Side-chain swaps in a minibinder against a GntR family regulator

The target was a GntR family transcriptional regulator from Rhodospirillales, or possibly one domain of it: MDFERKRGEALWSQIANALARDIREGVYPHDTRLPTEARLAQGYGVNRHTVRRALEELAKARIIRTEHGRGSFVAEEVLDYRIGQRPRFSEWVRGHNRTPLGDILMLEETALDTLPEATAAAEALRLAPAQPVILLERIGSADSTPISLSRHIFPARALPGLLEALRHSGSITAALAALGIADYTRKWTRVCARQPDAREARLLRMARSDALLATESLNIAEGGAPIEFGLSIYPAPRVQLVFEP

The starting binder had 75 residues: SSSSSSGSSSSIKKKIRKILFKIVIALILKIHKLEKQLQKNNDNDYNPKKAEFLKKQIKKAIKLKEEVRKIALSL

Predicted complex (target, then binder):
């Protein structure tokens, strides 16, 4: 039976697209094993040859890898996050041919001294402890794999309208641009390593014994005004930070 | 959320928004748990009916998470 005549287009291509979509949507997490060719063929209602052809195309595209005698696995990639003057999450993830996704875990305006980061953020942002700030907490993902958990602290009085812009957009770059701040840069990034706490481990899908990379950072507007203090964590098994002077 | 008229209404919306974000976090953790169960099924004594059920549950949870997040941001 010619599987091209079944549907007017190649069945293997349809199956490859369905698998890629399932991987992208998190049905098969990265660095995990796919069902066998036989099981996939049963599930899709096609012969094994069609599935093998689809898997071969996904392997060529580096969406999966085949380990001889062990089956097919969703590709794992240690993602290189390049820290320059204008680091951008979406550009980072797309540079690895993966879909940038994210969830907002908190967005609020509050007094700076109610936050655990109060001392470091007050120093970096040049704010008195009781000054209002906007807190944004996000989890970032490549496809469906969590690769970052971040807290972003902005001076609320210096950035009127930012909270509403973030509620509508969720993109820091777009929200700041809406306020007329289109060109901001990273002044410094401080990096250390530690182990995750229980919440961090669950959200990033890490073992408590794994290492994470923790960053503190300051972004400034033209003229040097501080606009954002950031705290981010990255699972070291999945992310490397790259500095290119 | 765009309203400037009432502090009481704004305070209630803030409380509801915080609850909705906690639900988003709970759904993220549920998705992680379901993905782990699917991986276990793929590795040991594969059951294709269980795999299809878990895949369906994962997709439903992702969709619900996205809808809850939208509501939280719109308040």
């Amino acid at each position: 039976m010619d599987f091209e005549r079944k549907r007017g287009e190649a069945l293997w291509s349809q199956i490859a697209n369905a698998l890629a979509r399932d991987i992208r949507e998190g049905v098969y997490p990265h660095d995990t094993r796919l069902p066998t060719e036989a099981r996939l063929a049963q599930g899709y209602g096609v012969n094994r040859h069609t599935v093998r052809r689809a898997l071969e195309e996904l392997a060529k595209a580096r969406i999966i890898r085949t380990e001889h005698g062990r089956g097919s696995f969703v590709a794992e990639e240690v993602l290189d996050y390049r820290i320059g003057q204008r680091p951008r999450f979406s550009e980072w993830v797309r540079g690895h041919n993966r879909t940038p996704l994210g969830d907002i875990l908190m967005l609020e305006e509050t007094a700076l001294d109610t936050l655990p980061e109060a001392t470091a953020a007050a120093e970096a942002l040049r704010l008195a402890p009781a000054q209002p700030v906007i807190l944004l907490e996000r989890i970032g993902s490549a496809d469906s794999t969590p690769i970052s958990l971040s807290r972003h602290i902005f001076p609320a009085r210096a950035l009127p309208g930012l909270l509403e812009a973030l509620r509508h957009s969720g993109s820091i770059t777009a929200a700041l641009a809406a306020l007329g701040i289109a060109d901001y840069t990273r002044k410094w990034t401080r990096v250390c390593a530690r182990q995750p706490d229980a919440r961090e481990a669950r959200l990033l899908r890490m073992a408590r014994s794994d290492a994470l990379l923790a960053t503190e950072s300051l972004n400034i507007a033209e003229g040097g005004a501080p606009i954002e203090f950031g705290l981010s964590i990255y699972p070291a098994p999945r992310v490397q930070l790259v500095f290119e002077p | 959320s765009s309203s400037s008229s009432s502090g009481s209404s704004s305070s209630i919306k803030k409380k509801i928004r915080k609850i909705l974000f906690k639900i988003v976090i709970a759904l993220i953790l549920k998705i992680h748990k379901l993905e782990k169960q699917l991986q276990k099924n793929n590795d040991n004594d594969y059951n294709p009916k269980k795999a299809e059920f878990l895949k369906k549950q994962i997709k439903k949870a992702i969709k619900l998470k996205e809808e809850v997040r939208k509501i939280a941001l719109s308040l």

The site combined a strand running through target D103, I104, L105 and M106, a basic patch around R202, L203 and R205, and a loop from G26 to T36. The binder met it with two helices. All structures and binding verdicts here came from computation, and none from experiment. Each candidate was built from and compared with the parent sequence, the best design up to that point.

The first candidate combined Y46->F and R69->Q, and the modelled interaction got stronger. In the binder's second helix, R69 had formed a salt bridge with target D103, whereas Q69 lay against target I104 and hydrogen-bonded to its backbone. In the connecting loop, F46 gave up the tyrosine's contacts with target P35 and R39. The backbone bond may have helped, though neither swap was tested alone. This became the parent sequence.

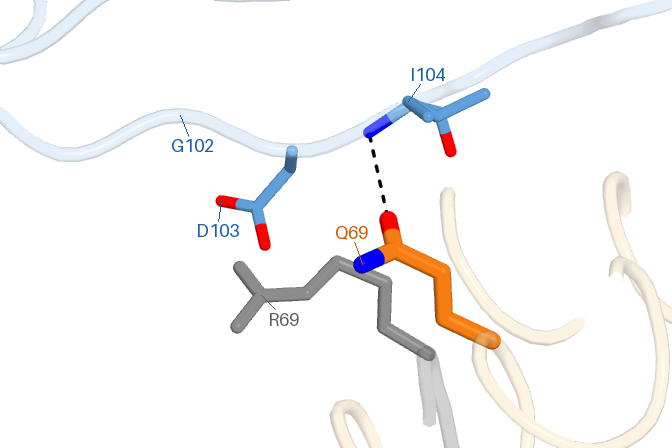
R69->Q beside target G102, D103 and I104, with the old side chain gray, the new one orange and target residues blue. In every panel, a dashed line is a polar contact in that particular model; the description keeps to bonds found in a majority of the models.

With R17->Y, K65->E and L73->F, the design underperformed badly in silico and could not be placed reliably on the target. Binder R17 had sat near target R167, and L73 against target I104 and L107. Binder K65 had paired with target D103, so reversing its charge plausibly turned attraction into repulsion. The swaps were dropped.

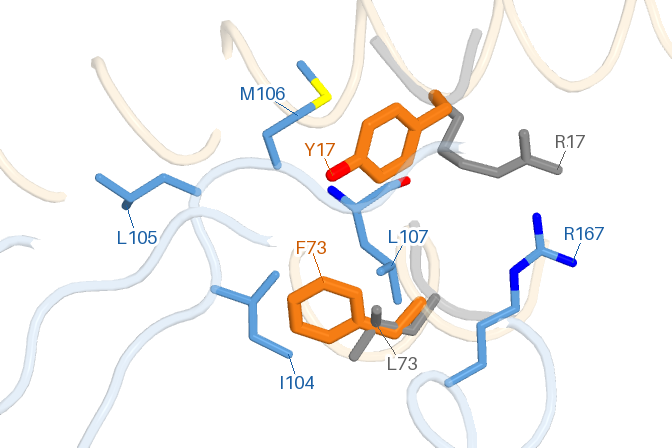
L73->F and R17->Y, overlaid on the parent's pose, near target I104, L107 and R167.

N42->Y with D45->N left predicted binding about the same. Neither original residue had a lasting partner, and the replacements only grazed target P35 and R39, respectively. The parent sequence stayed.

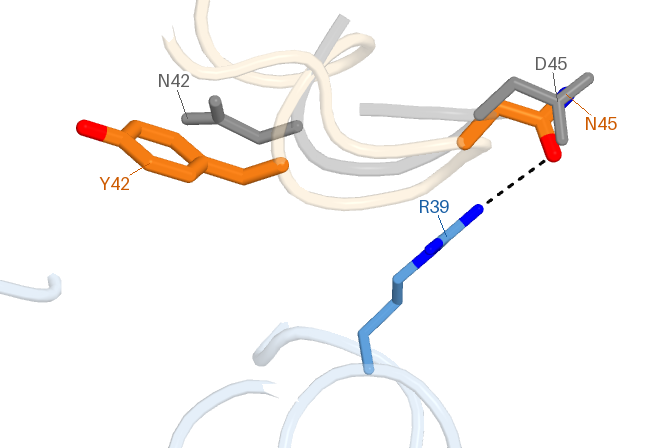
N42->Y and D45->N near target R39.

A candidate carrying I28->M, D43->E and Q69->W was expected to be a much weaker binder and was set aside. No dependable binding geometry emerged. In the parent, binder I28 had rested on target D103, and D43 on target R33. Tryptophan at binder position 69 replaced the amide that bonded to target I104 with a bulky ring, which may have fitted poorly, but any of the swaps could have contributed.

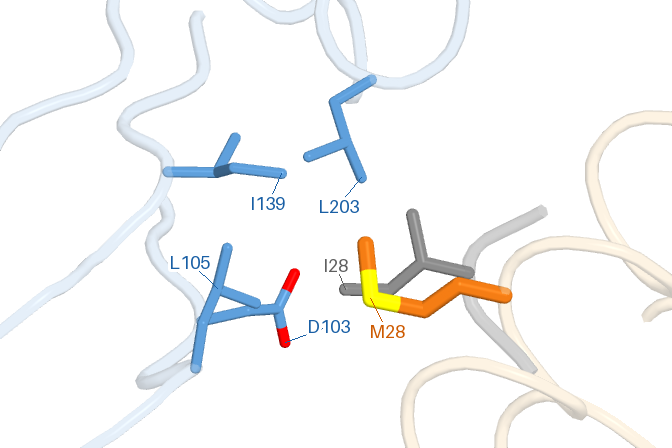
I28->M, overlaid on the parent's pose, among target D103, L105, I139 and L203.

I25->V and Q39->S together performed on a par with the parent in silico and were not kept. In the binder's first helix, the smaller valine still reached target L105. Serine found target P29 where glutamine had held no stable contact, without evident benefit.

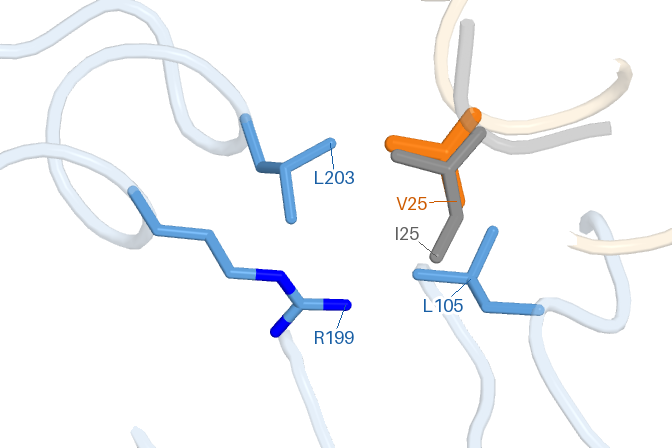
I25->V near target L105, R199 and L203.

Next came I25->E, H32->M and K50->L, which outperformed the parent in silico. Binder position 25 left target L105 to form a salt bridge with R199 and lean on L203. Binder M32 lost the histidine's hydrogen bonds to target R202 and R205 but stayed against L203 and R205, while position 50 had no steady contact before or after. Binder E35 and L38 also gained contacts with the target loop. An acid suits this arginine-rich patch, making the salt bridge a likely contributor. All three swaps entered the parent sequence.

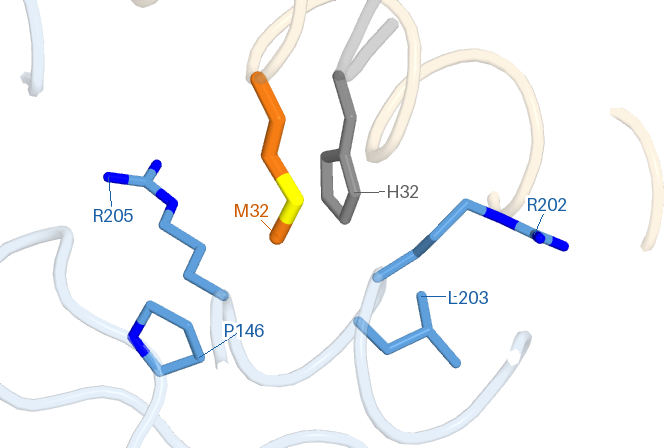
H32->M among target P146, R202, L203 and R205.

After F46->L and Q69->N, the modelled interaction was essentially unchanged, and the parent was retained. The shorter amide of binder N69 preserved the bond to the target I104 backbone, while L46 lost touch with target R39, which F46 reached in this parent. The binder shifted, bringing its M32 to target P146 and easing its E35 off target G26 and P29.

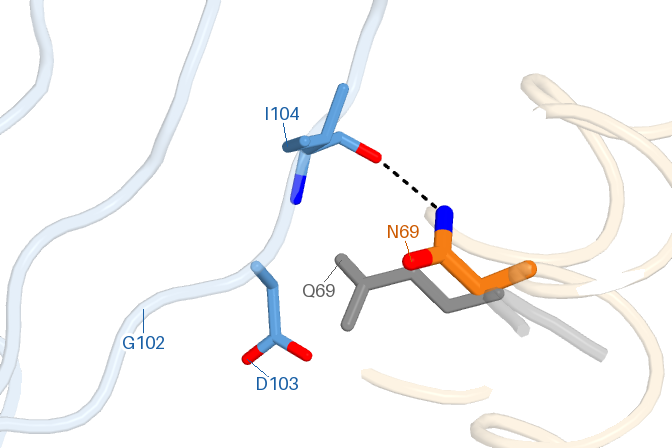
Q69->N beside target G102, D103 and I104.

Pairing L38->A with Q69->K made no real difference in silico, so neither was adopted. Alanine lost the leucine's contacts with target V27 and Y28, and the binder moved. Its K69 traded the backbone bond to target I104 for a salt bridge with D103, suggesting that this position had more than one workable way to hold the strand.

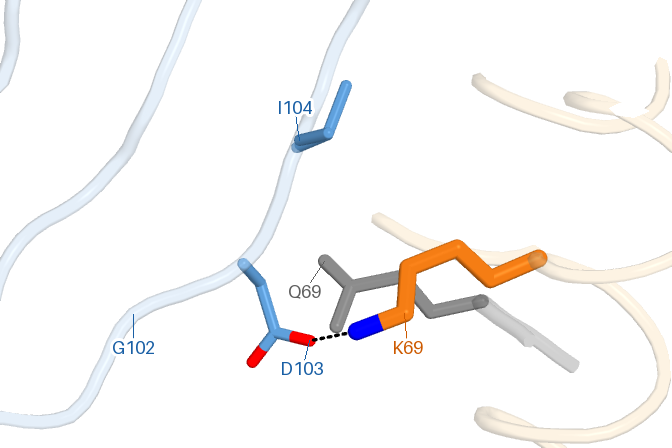
Q69->K beside target G102, D103 and I104.

E25->K and Q39->E made the modelled interaction far weaker and were rejected. Binder K25 touched target L105 but put a positive charge beside R199, where the salt bridge had been. Binder E39 lost the glutamine's contact with target T32 and its hydrogen bond to the R33 backbone. Charge repulsion was a likely cause, especially as position 39 had tolerated serine in an earlier parent.

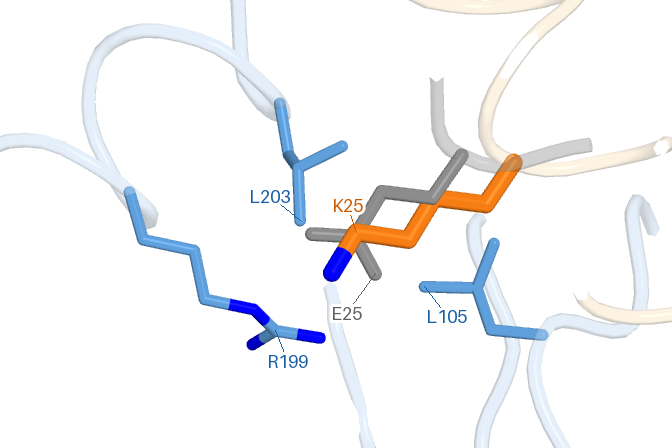
E25->K near target L105, R199 and L203.

The candidate with M32->V and E35->L underperformed severely in silico and was discarded, its placement on the target uncertain. Binder E35 had lain against target G26 and P29 while forming a salt bridge with R205, which leucine cannot do. The short, branched valine may also have failed to match methionine's reach to target L203 and R205.

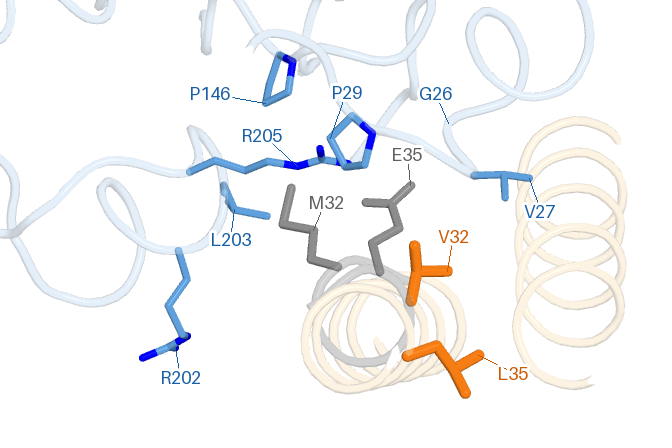
E35->L and M32->V, overlaid on the parent's pose, near target G26, P29, L203 and R205.

For F21->Q, N42->A and K65->R, the prediction was a far weaker binder, and the parent stood. No trustworthy complex was obtained, leaving only the old contacts as clues. Binder F21 had covered target I104 through L107, a hydrophobic stretch probably less suited to glutamine. Alanine could not reproduce the bonds from binder N42 to the backbone of target R33 and L34, whereas arginine at least kept the charge facing target D103.

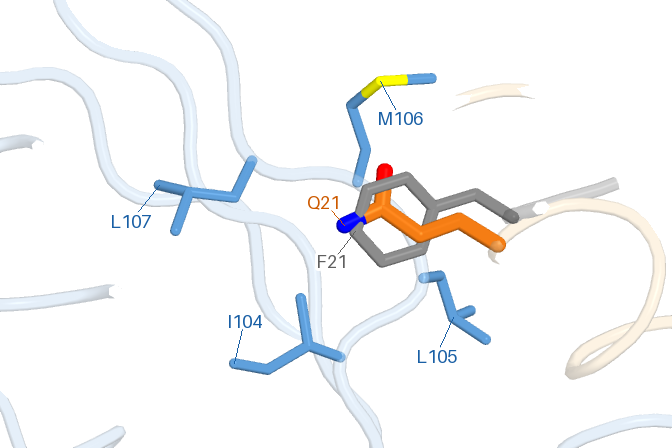
F21->Q with target I104, L105, M106 and L107.

Combining K18->R, E35->L and D43->T weakened the modelled interaction sharply, leaving the binding mode unresolved and the parent in place. Binder K18 had contacted target M106, and D43 had only brushed target R33. The recurrence of E35->L cast suspicion on losing the salt bridge to target R205.

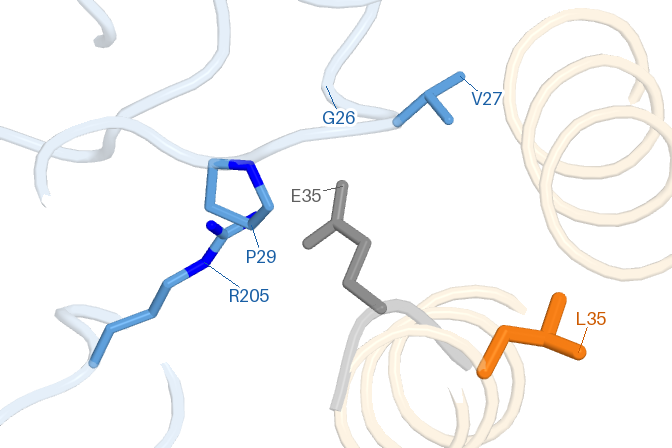
E35->L, overlaid on the parent's pose, near target G26, V27, P29 and R205.

F21->E, L29->E and N42->F greatly underperformed the parent in silico and went no further. The binder found no convincing position. Its F21 had covered the target strand and its L29 had nestled against target R202 and L203, so both acids probably faced a cost for shedding water. Phenylalanine also lacked the amide that binder N42 used to bond to the target loop.

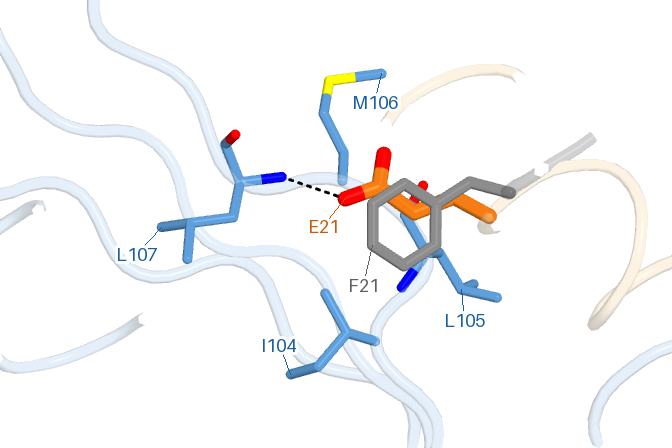
F21->E with target I104, L105, M106 and L107.

Swapping R17->D, E35->I and F46->W gave what was expected to be a much weaker binder, with no reliable fit, and it was not pursued. An acid at binder position 17 might have complemented target R167, but any benefit was hidden. Tryptophan enlarged the ring beside target R39, and binder E35 again lost the charge that paired it with target R205.

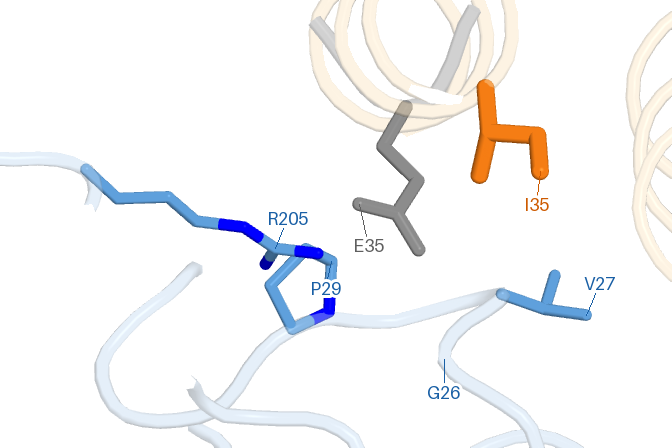
E35->I, overlaid on the parent's pose, near target G26, V27, P29 and R205.

With K18->R and L73->I, the modelled interaction got stronger, and both swaps were kept. Binder R18 maintained contact with target M106 and added a salt bridge to E108, perhaps through its longer reach. Binder I73 stayed on target I104 and also met R167, hydrogen-bonding to it through its own backbone. Binder Q69 gained a hydrogen bond to target D103. The credit could not be divided, but K18->R now looked an unlikely cause of the earlier setback that included it.

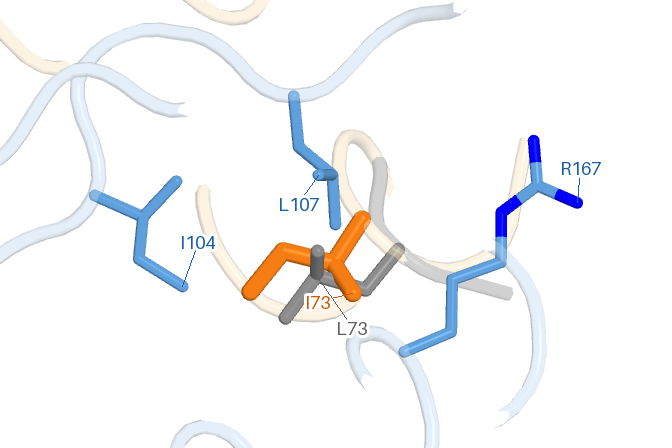
L73->I near target I104, L107 and R167.

That candidate was the best overall and far outperformed the start in silico. It carried K18->R, I25->E, H32->M, Y46->F, K50->L, R69->Q and L73->I: SSSSSSGSSSSIKKKIRRILFKIVEALILKIMKLEKQLQKNNDNDFNPKLAEFLKKQIKKAIKLKEEVQKIAISL

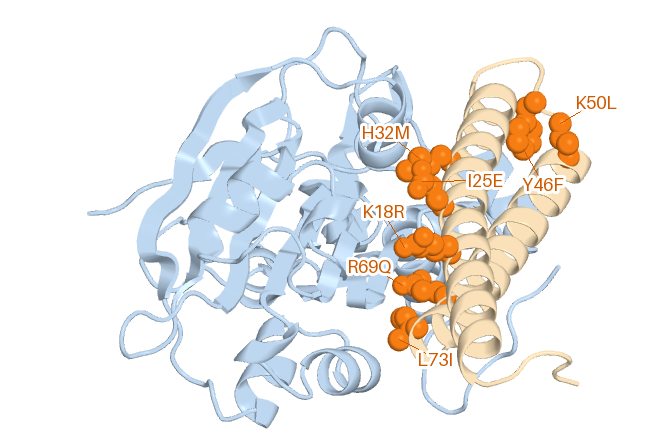
The final complex, with the target pale blue, the binder pale orange and side chains that differ from the start as orange spheres.

Against this target, the predictions favored hydrophobic contacts bordered by matched charges. The preferred binder placed aromatic F21 and aliphatic I73 on the target strand around I104, and nonpolar L29 and M32 around target L203. It offered acids at positions 25 and 35 to target R199 and R205, and bases at 18 and 65 to target E108 and D103. Amides at binder positions 42 and 69 bonded to the target backbone, although lysine also served at 69. Binder positions 38 and 46 accepted smaller side chains.

The predictions disfavored candidates with reversed charges at binder positions 25 or 65, polar replacements for F21 or L29, hydrophobic replacements for E35, or tryptophan at 69. Because every candidate carried several swaps, each of these preferences remained an inference.